# Substitutions in a minibinder against a YhgA-like protein

The target is a putative transposase, a YhgA-like domain-containing protein from a Lachnospiraceae bacterium; the sequence may represent one domain.

Target: MSKIELNRLSDMIDIPEELKEYFDDSSLLLVSAKDLKDYDFKDRDNKQLFSMIHDFFYNKEKDVTEILRPYMGENIRRITLLTVGVIVGAEQLIEYALEGEKEEIDMCEAVRRWEKKIAERERAEVEKELAKERAIAEKERMDSVKGMFLGMKKLGIEKEEILKVISNAYNMTEEELLSLI

Starting binder, 71 residues: MIKLEVKAGGKEYEITDSELNPDEALLKMAEILSENDDDDNFLFVYLSDDDDDESWSIFIYKDELYFAIKR

Backbone model:
């Protein structure tokens, strides 16, 4: 792991004015945010915390399951997961950490659960769109039936004959057709 | 020790774990952040480990991440 050491913050990066009060050039070791994941943390929880913050921050366009897949072999403390979720704004992490009863979260189980929820949400959305398409098609079919009925009536055709013709043309029972008109 | 500071909507918030349990403090932080989507918001997280005499700071400001270690 590369270690970056600087004598002064002004030698490294432009620090926003609002943050300068938090930095002390004489006693500060600034680590590049891109190298944060490679820093040798002694504490497991800190290592996990900073690694996840890095991964979420630099992969904002990815699903939570993609970002956390490398962690599936790990157990992570509930409070660590909650802290990450709050810091990076990952609502799925916050919800899972708050719902959990265990102080240690099996990340394999967690990621698989999020994958299941995502798949269920996608299926429900597809079913909703299919139902919408079916409703539109049915409305168009019913409008055609009504238009044909009215046209034939205008031509002086008897109601029973109209029902018979439309029933055959649209594969409808006469009872179904009567409920329309 | 976790020390959480948020500057959002022209206001400053300091949340410590001395009077709130950690869950309540973090949820309060999340609420503040969700209610303020200004690009000038900043988040400061300070962590210390008394056993190793180290502390770490994370700053998130204008969608940039900063990390510092104090020895």
């Amino acid at each position: 792991m590369s270690k970056i050491e600087l004598n002064r913050l002004s030698d490294m990066i432009d620090i926003p004015e609002e943050l300068k009060e938090y930095f002390d050039d004489s006693s500060l070791l600034l680590v590049s945010a891109k190298d944060l994941k490679d820093y040798d943390f002694k504490d497991r929880d800190n290592k996990q915390l900073f690694s996840m913050i890095h991964d979420f921050f630099y992969n904002k366009e990815k699903d939570v399951t993609e970002i956390l897949r490398p962690y599936m072999g790990e157990n992570i403390r509930r409070i660590t997961l909650l802290t990450v979720g709050v810091i990076v704004g990952a609502e799925q992490l916050i919800e899972y950490a708050l719902e959990g009863e265990k102080e240690e979260i099996d990340m394999c189980e967690a990621v698989r659960r999020w994958e299941k929820k995502i798949a269920e949400r996608e299926r429900a959305e597809v079913e909703k769109e299919l139902a919408k398409e079916r409703a539109i098609a049915e409305k168009e079919r019913m409008d055609s039936v009504k238009g044909m009925f009215l046209g034939m009536k205008k031509l002086g055709i008897e109601k029973e004959e109209i029902l018979k013709v439309i029933s055959n043309a649209y594969n409808m029972t006469e009872e179904e057709l009567l409920s329309l008109i | 020790m976790i020390k959480l500071e948020v500057k959002a909507g022209g206001k400053e918030y300091e949340i410590t774990d001395s009077e709130l349990n950690p869950d309540e403090a973090l949820l309060k932080m999340a609420e503040i952040l969700s209610e303020n989507d200004d690009d000038d918001n900043f988040l400061f997280v300070y962590l210390s480990d008394d056993d190793d005499d180290e502390s770490w700071s994370i700053f998130i400001y204008k969608d940039e991440l900063y990390f510092a270690i104090k020895r």

In the starting design, the binder's first helix lies against a largely hydrophobic target patch that includes Ile79, Leu82, Val86 and Leu98. Its third to fifth strands meet target Leu19, Tyr22, Phe50 and Phe57, and the fifth pairs with the target's backbone at Leu29 and Val31.

All structures and binding outcomes here are computed predictions, not measurements. Each candidate is made from, and compared with, the baseline: the best design up to that point.

## Leu47→Met

What does methionine do in the binder's third strand?

Result: The candidate ranks worse. Leu47 has no steady target contact, yet with the longer, more flexible methionine the binder has no reliable predicted placement. The contacts do not explain why.

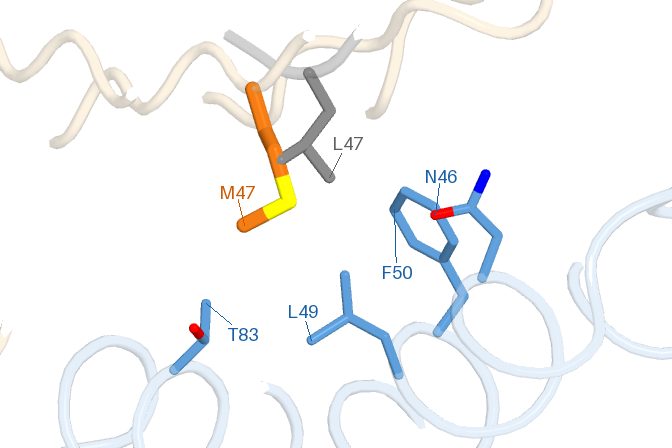
Leu47→Met with target Asn46, Leu49, Phe50 and Thr83; in close-ups, old side chains are gray, new ones orange and target residues blue. Only one of the repeated predictions is pictured each time, with dashes for its possible hydrogen bonds; the discussion ignores those that don't recur across predictions.

## Ser55→Ala

Does removing a hydroxyl from the fourth strand matter?

Result: This design ranks better and becomes the baseline. Neither side chain steadily touches the target, so the benefit may be indirect. Elsewhere, binder Asp23 and Arg71 gain contacts with target Leu98 and Ser27 respectively, while binder Ala68 loses target Leu28.

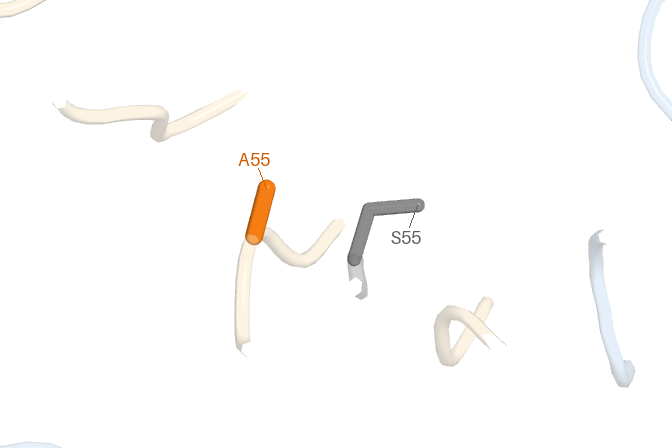
Ser55→Ala, with no target residue near enough to draw.

## Pro22→Leu + Leu33→Arg + Trp56→Phe

How do two substitutions in the first helix and one in the fourth strand fare?

Result: Together they rank worse. In the baseline, binder Pro22 and Leu33 only graze target Ile79 and Val86, while binder Trp56 rests against target Phe50. The candidate's position is uncertain. A smaller ring at 56 or a charge near the hydrophobic patch could be responsible.

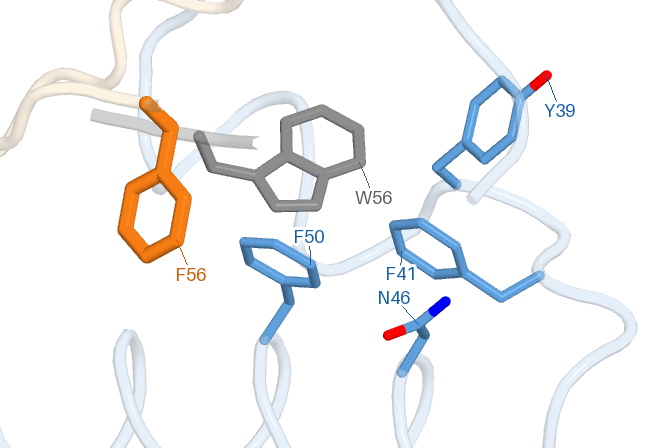
Trp56→Phe with target Tyr39, Phe41, Asn46 and Phe50.

## Leu47→Phe + Tyr61→Met + Leu65→Ile

Can three strand positions exchange their side chains for other hydrophobic ones?

Result: The ranking is far worse, and no dependable complex emerges. Binder Leu47 only brushes target Thr83 beforehand, but Tyr61 lies against target Pro16. Binder Leu65 contacts target Ala33, Ile53, Phe57 and Tyr58, with a backbone hydrogen bond to Ala33. Shape may matter as well as hydrophobicity, though no single substitution can be blamed.

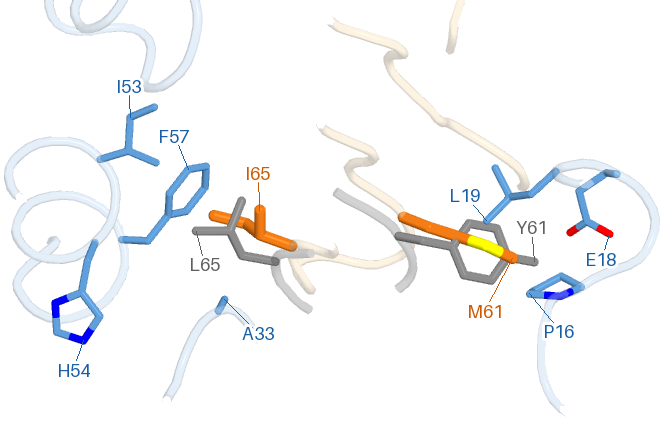
Leu65→Ile and Tyr61→Met with target Pro16, Glu18, Leu19, Ala33, Ile53 and Phe57.

## Leu27→Tyr + Met29→Tyr + Phe44→Asn

What follows from two tyrosines in the first helix and an asparagine in the third strand?

Result: This candidate ranks far worse. In the baseline, binder Leu27 meets target Leu98, Met29 meets target Val86 and Ile87, and Phe44 has no steady partner. The new binding arrangement is unresolved. The rings may crowd the helix contact, or asparagine may unsettle the binder's sheet.

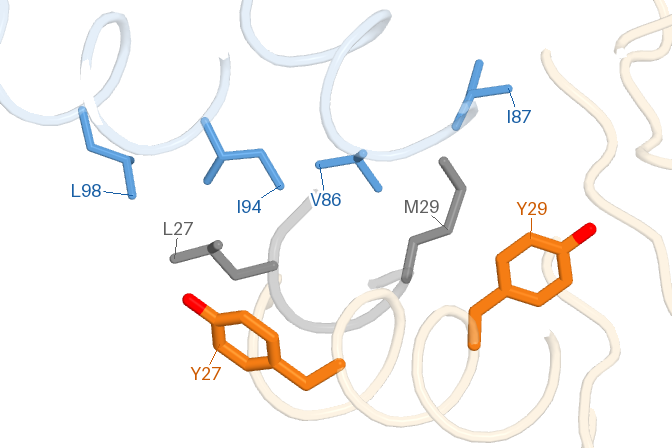
Met29→Tyr and Leu27→Tyr, overlaid on the earlier pose, with target Val86, Ile87, Ile94 and Leu98.

## Phe59→Arg

How does arginine compare with phenylalanine in the fourth strand?

Result: Arginine ranks far worse. Binder Phe59 sits against target Phe23 and Leu30, and after the substitution the binder cannot be placed with confidence. These nonpolar neighbours probably suit an aromatic ring much better than a charge that needs water or a partner.

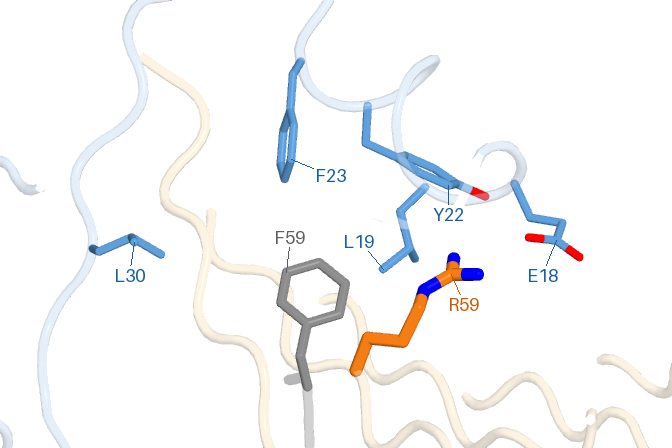
Phe59→Arg with target Glu18, Leu19, Tyr22, Phe23 and Leu30.

## Lys70→Ile

What happens when the fifth strand exchanges a lysine for isoleucine?

Result: The design ranks far worse, with no trustworthy placement. Binder Lys70 makes only glancing contact with target Ser27 and Leu28, too little to explain so large a drop.

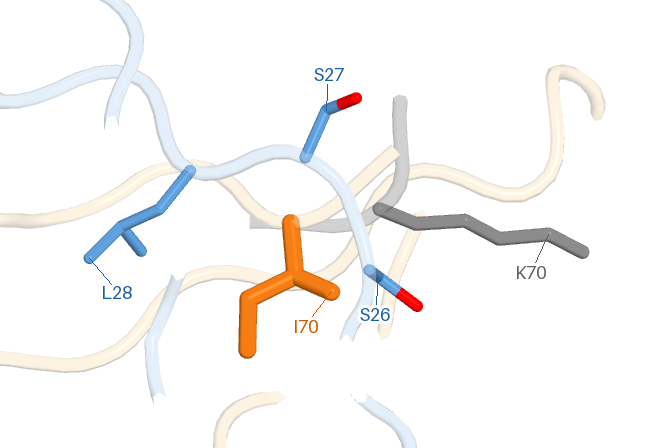
Lys70→Ile with target Ser26, Ser27 and Leu28.

## Ala30→Tyr

How does a much larger side chain fare here in the first helix?

Result: Tyrosine ranks better and is carried forward. Binder Ala30 reaches only target Val86. Tyr30 keeps that contact, extends to target Ile94 and hydrogen-bonds to target Glu91. Its nonpolar ring and polar tip appear to suit this mixed surface. Elsewhere, binder Ile69 gains target Phe41 and Phe50, while binder Tyr66 loses target Leu30.

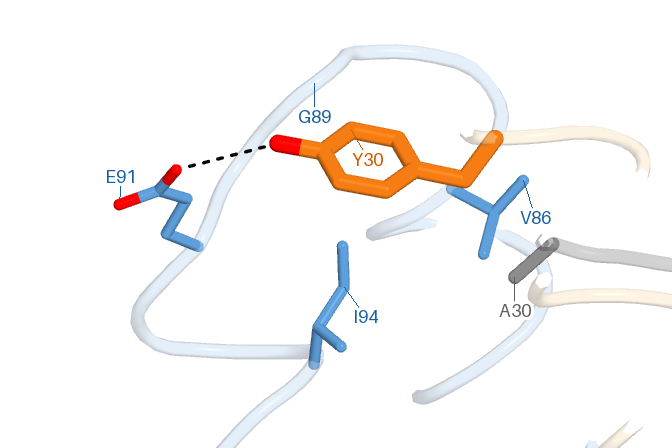
Ala30→Tyr with target Val86, Gly89, Glu91 and Ile94.

## Glu12→Thr + Phe44→Tyr

What comes of placing hydroxyl-bearing residues in the second and third strands?

Result: The pair ranks far better, giving a new baseline. Binder position 12 has no steady target contact either way. Binder Phe44 touches target Tyr22 in the starting design but not steadily in the preceding baseline; Tyr44 restores that contact, and binder Leu33 gains target Val86. Aromatic packing is a plausible contributor, although threonine also favors strands and neither substitution is tested alone.

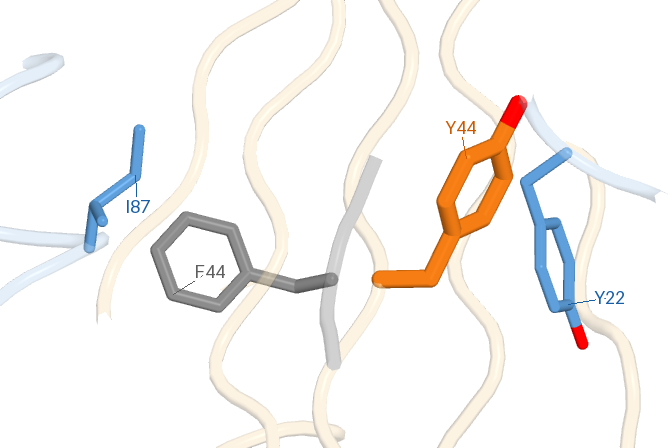
Phe44→Tyr with target Tyr22 and Ile87.

## Lys7→Met + Tyr61→Glu + Ala68→Leu

How does this combination across the first, fourth and fifth strands compare?

Result: It ranks far worse. Binder Tyr61 contacts target Pro16, Glu18 and Leu19 and hydrogen-bonds to Glu18. Glu61 keeps none of this, and target Glu18 may repel it. Binder Met7 adds target Leu19 to lysine's contact with Tyr22, while binder Leu68 keeps target Phe23 and trades Leu28 for Leu9 and Leu30.

Elsewhere, binder Phe42 and Phe59 lose target Tyr22 and Phe23 respectively, and binder Asp52 approaches the like-charged target Asp43. The new hydrophobic contacts apparently cannot offset the losses.

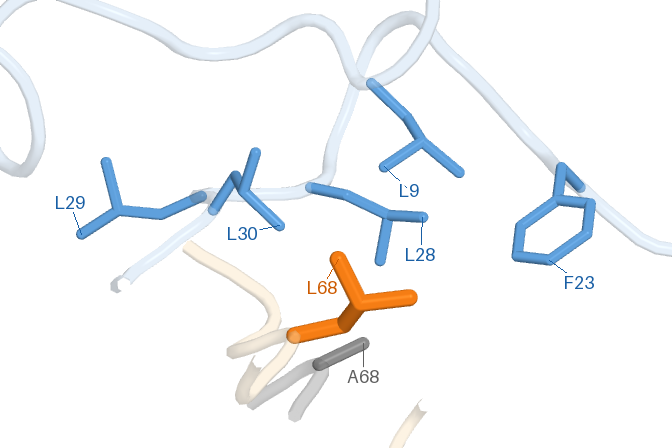
Ala68→Leu with target Leu9, Phe23, Leu28, Leu29 and Leu30.

## Asp23→Gln + Leu26→Ile + Tyr66→Asn

What do two first-helix substitutions and a fifth-strand asparagine bring?

Result: This set ranks far worse and leaves the binder's position in doubt. In the baseline, binder Asp23 forms a salt bridge with target Arg78, Leu26 nestles against target Ile79, Leu82 and Thr83, and Tyr66 covers target Leu19 and Leu30. Glutamine lacks the charge, isoleucine branches differently and asparagine lacks the ring; any of these could matter.

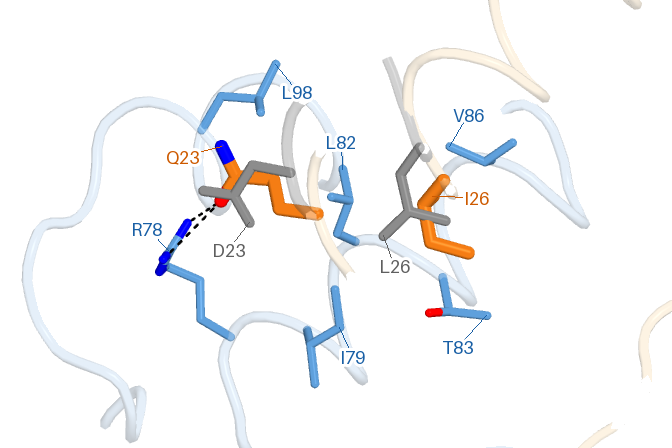
Leu26→Ile and Asp23→Gln with target Arg78, Ile79, Leu82, Thr83, Val86 and Leu98.

## Ser18→Glu + Asp38→Thr + Leu47→Val

How do two loop substitutions fare alongside valine in the third strand?

Result: The candidate ranks better, and all three enter the baseline. Neither loop position steadily touches the target, before or after. Binder Val47 meets target Phe50, where leucine has no steady contact. Given the earlier methionine and phenylalanine candidates, a compact, strand-favoring residue may fit best, though valine's contribution is not isolated.

The first strand also gains contacts: binder Leu4 with target Thr83, a hydrogen bond from Glu5 to target Tyr22, and a salt bridge from Lys7 to target Glu21. Binder Lys7, Leu26 and Leu33 lose packing against target Tyr22, Ile79 and Val86, respectively.

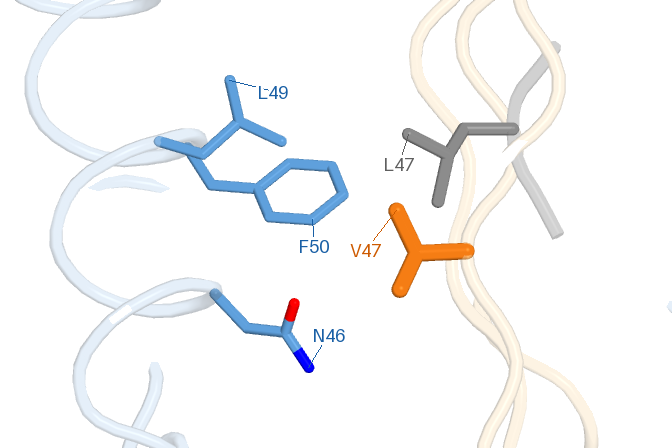
Leu47→Val, with the old binder overlaid on the new pose, beside target Asn46, Leu49 and Phe50.

## Glu54→Thr

Does removing a negative charge from the fourth strand matter?

Result: The ranking is about the same, so the baseline stays. Binder Glu54 just brushes target Lys42, and threonine has no steady contact, suggesting that this charge pairing contributes little.

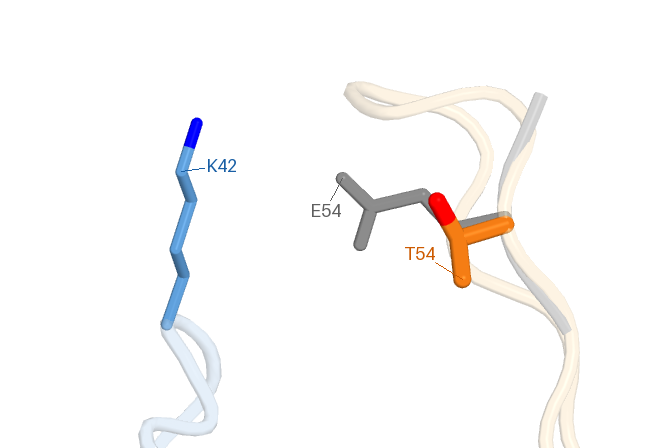
Glu54→Thr with target Lys42.

## Ala68→Ser + Ile69→Val + Arg71→Asn

What is the effect of three substitutions at the binder's C-terminal end?

Result: The candidate ranks roughly level and is not adopted. Binder Ala68 packs against target Phe23 and Leu30, which serine only grazes. Binder Val69 keeps isoleucine's contact with target Tyr39 but loses Val31 and the backbone bond to Leu29. Binder position 71 touches target Ser27 lightly either way. The ranking does not reflect these thinner contacts.

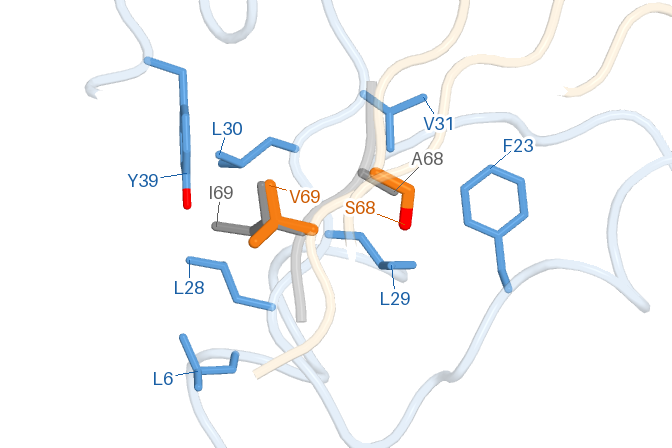
Ile69→Val and Ala68→Ser with target Phe23, Leu28, Leu29, Leu30, Val31 and Tyr39.

## Pro22→Glu

How does glutamate compare with proline in the first helix?

Result: Glutamate ranks worse. Both residues contact target Ile79, a nonpolar partner that may disfavor a charge. Leucine here also belonged to a lower-ranking candidate, so proline's rigidity could matter. Other contacts shift both ways: binder Leu26 trades target Val86 for Ile79, for example, and binder Lys7 loses its hydrogen bond to target Tyr22.

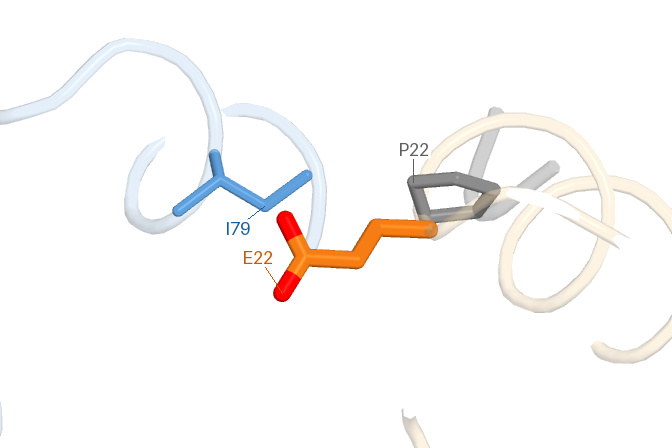
Pro22→Glu with target Ile79.

## Ile69→Val + Arg71→Asn

What do these two substitutions do when binder Ala68 is retained?

Result: Little changes in the ranking, and the baseline stands. Binder Val69 preserves isoleucine's contacts with target Val31 and Tyr39 and its backbone bond to Leu29. Where arginine only skims the target, binder Asn71 forms a backbone bond with target Ser27 and touches Leu29. Binder Leu26 and Ala68 lose target Val86 and Leu30, perhaps offsetting that gain.

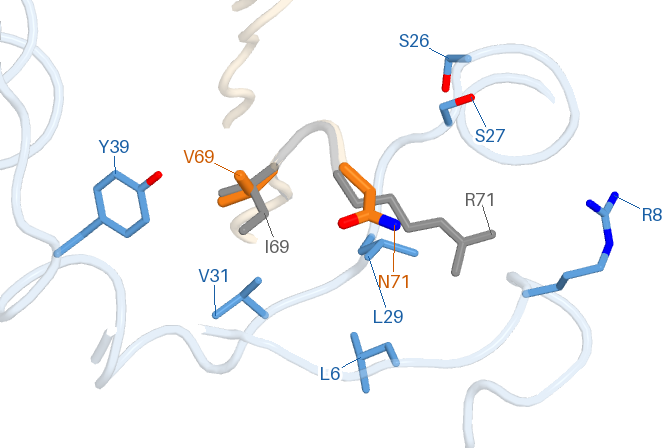
Ile69→Val and Arg71→Asn with target Ser26, Ser27, Leu29, Val31 and Tyr39.

## The final design and the target's preferences

The best design carries Glu12→Thr + Ser18→Glu + Ala30→Tyr + Asp38→Thr + Phe44→Tyr + Leu47→Val + Ser55→Ala. It ranks far better than the start, with a confidently predicted interface.

Final binder: MIKLEVKAGGKTYEITDEELNPDEALLKMYEILSENDTDDNFLYVYVSDDDDDEAWSIFIYKDELYFAIKR

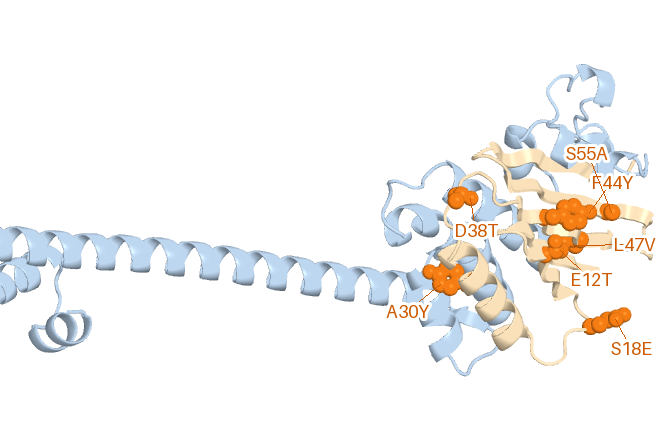
The final complex, with the target pale blue, the binder pale orange and substituted side chains as orange spheres.

On the binder's helix, the predictions favor proline at 22, aliphatic side chains at 26, 27 and 29, and tyrosine at 30, together covering the target patch from Ile79 to Leu98. Binder Asp23 supplies a negative charge for target Arg78.

On the sheet, they favor aromatics at binder positions 42, 44, 59, 61 and 66 around target Pro16, Leu19, Tyr22 and Phe23. Binder Val47, Trp56 and Ile58 meet target Phe50, while Ile60 and Leu65 meet target Phe57. Binder Phe67 and Ile69 pair with the target's backbone at Val31 and Leu29, and valine is tolerated at 69.

The predictions most directly disfavor arginine at binder position 59, isoleucine at 70, glutamate at 22 and methionine at 47. Replacing binder Asp23, Trp56, Tyr61 or Tyr66 also looks risky, although that evidence comes only from combined substitutions.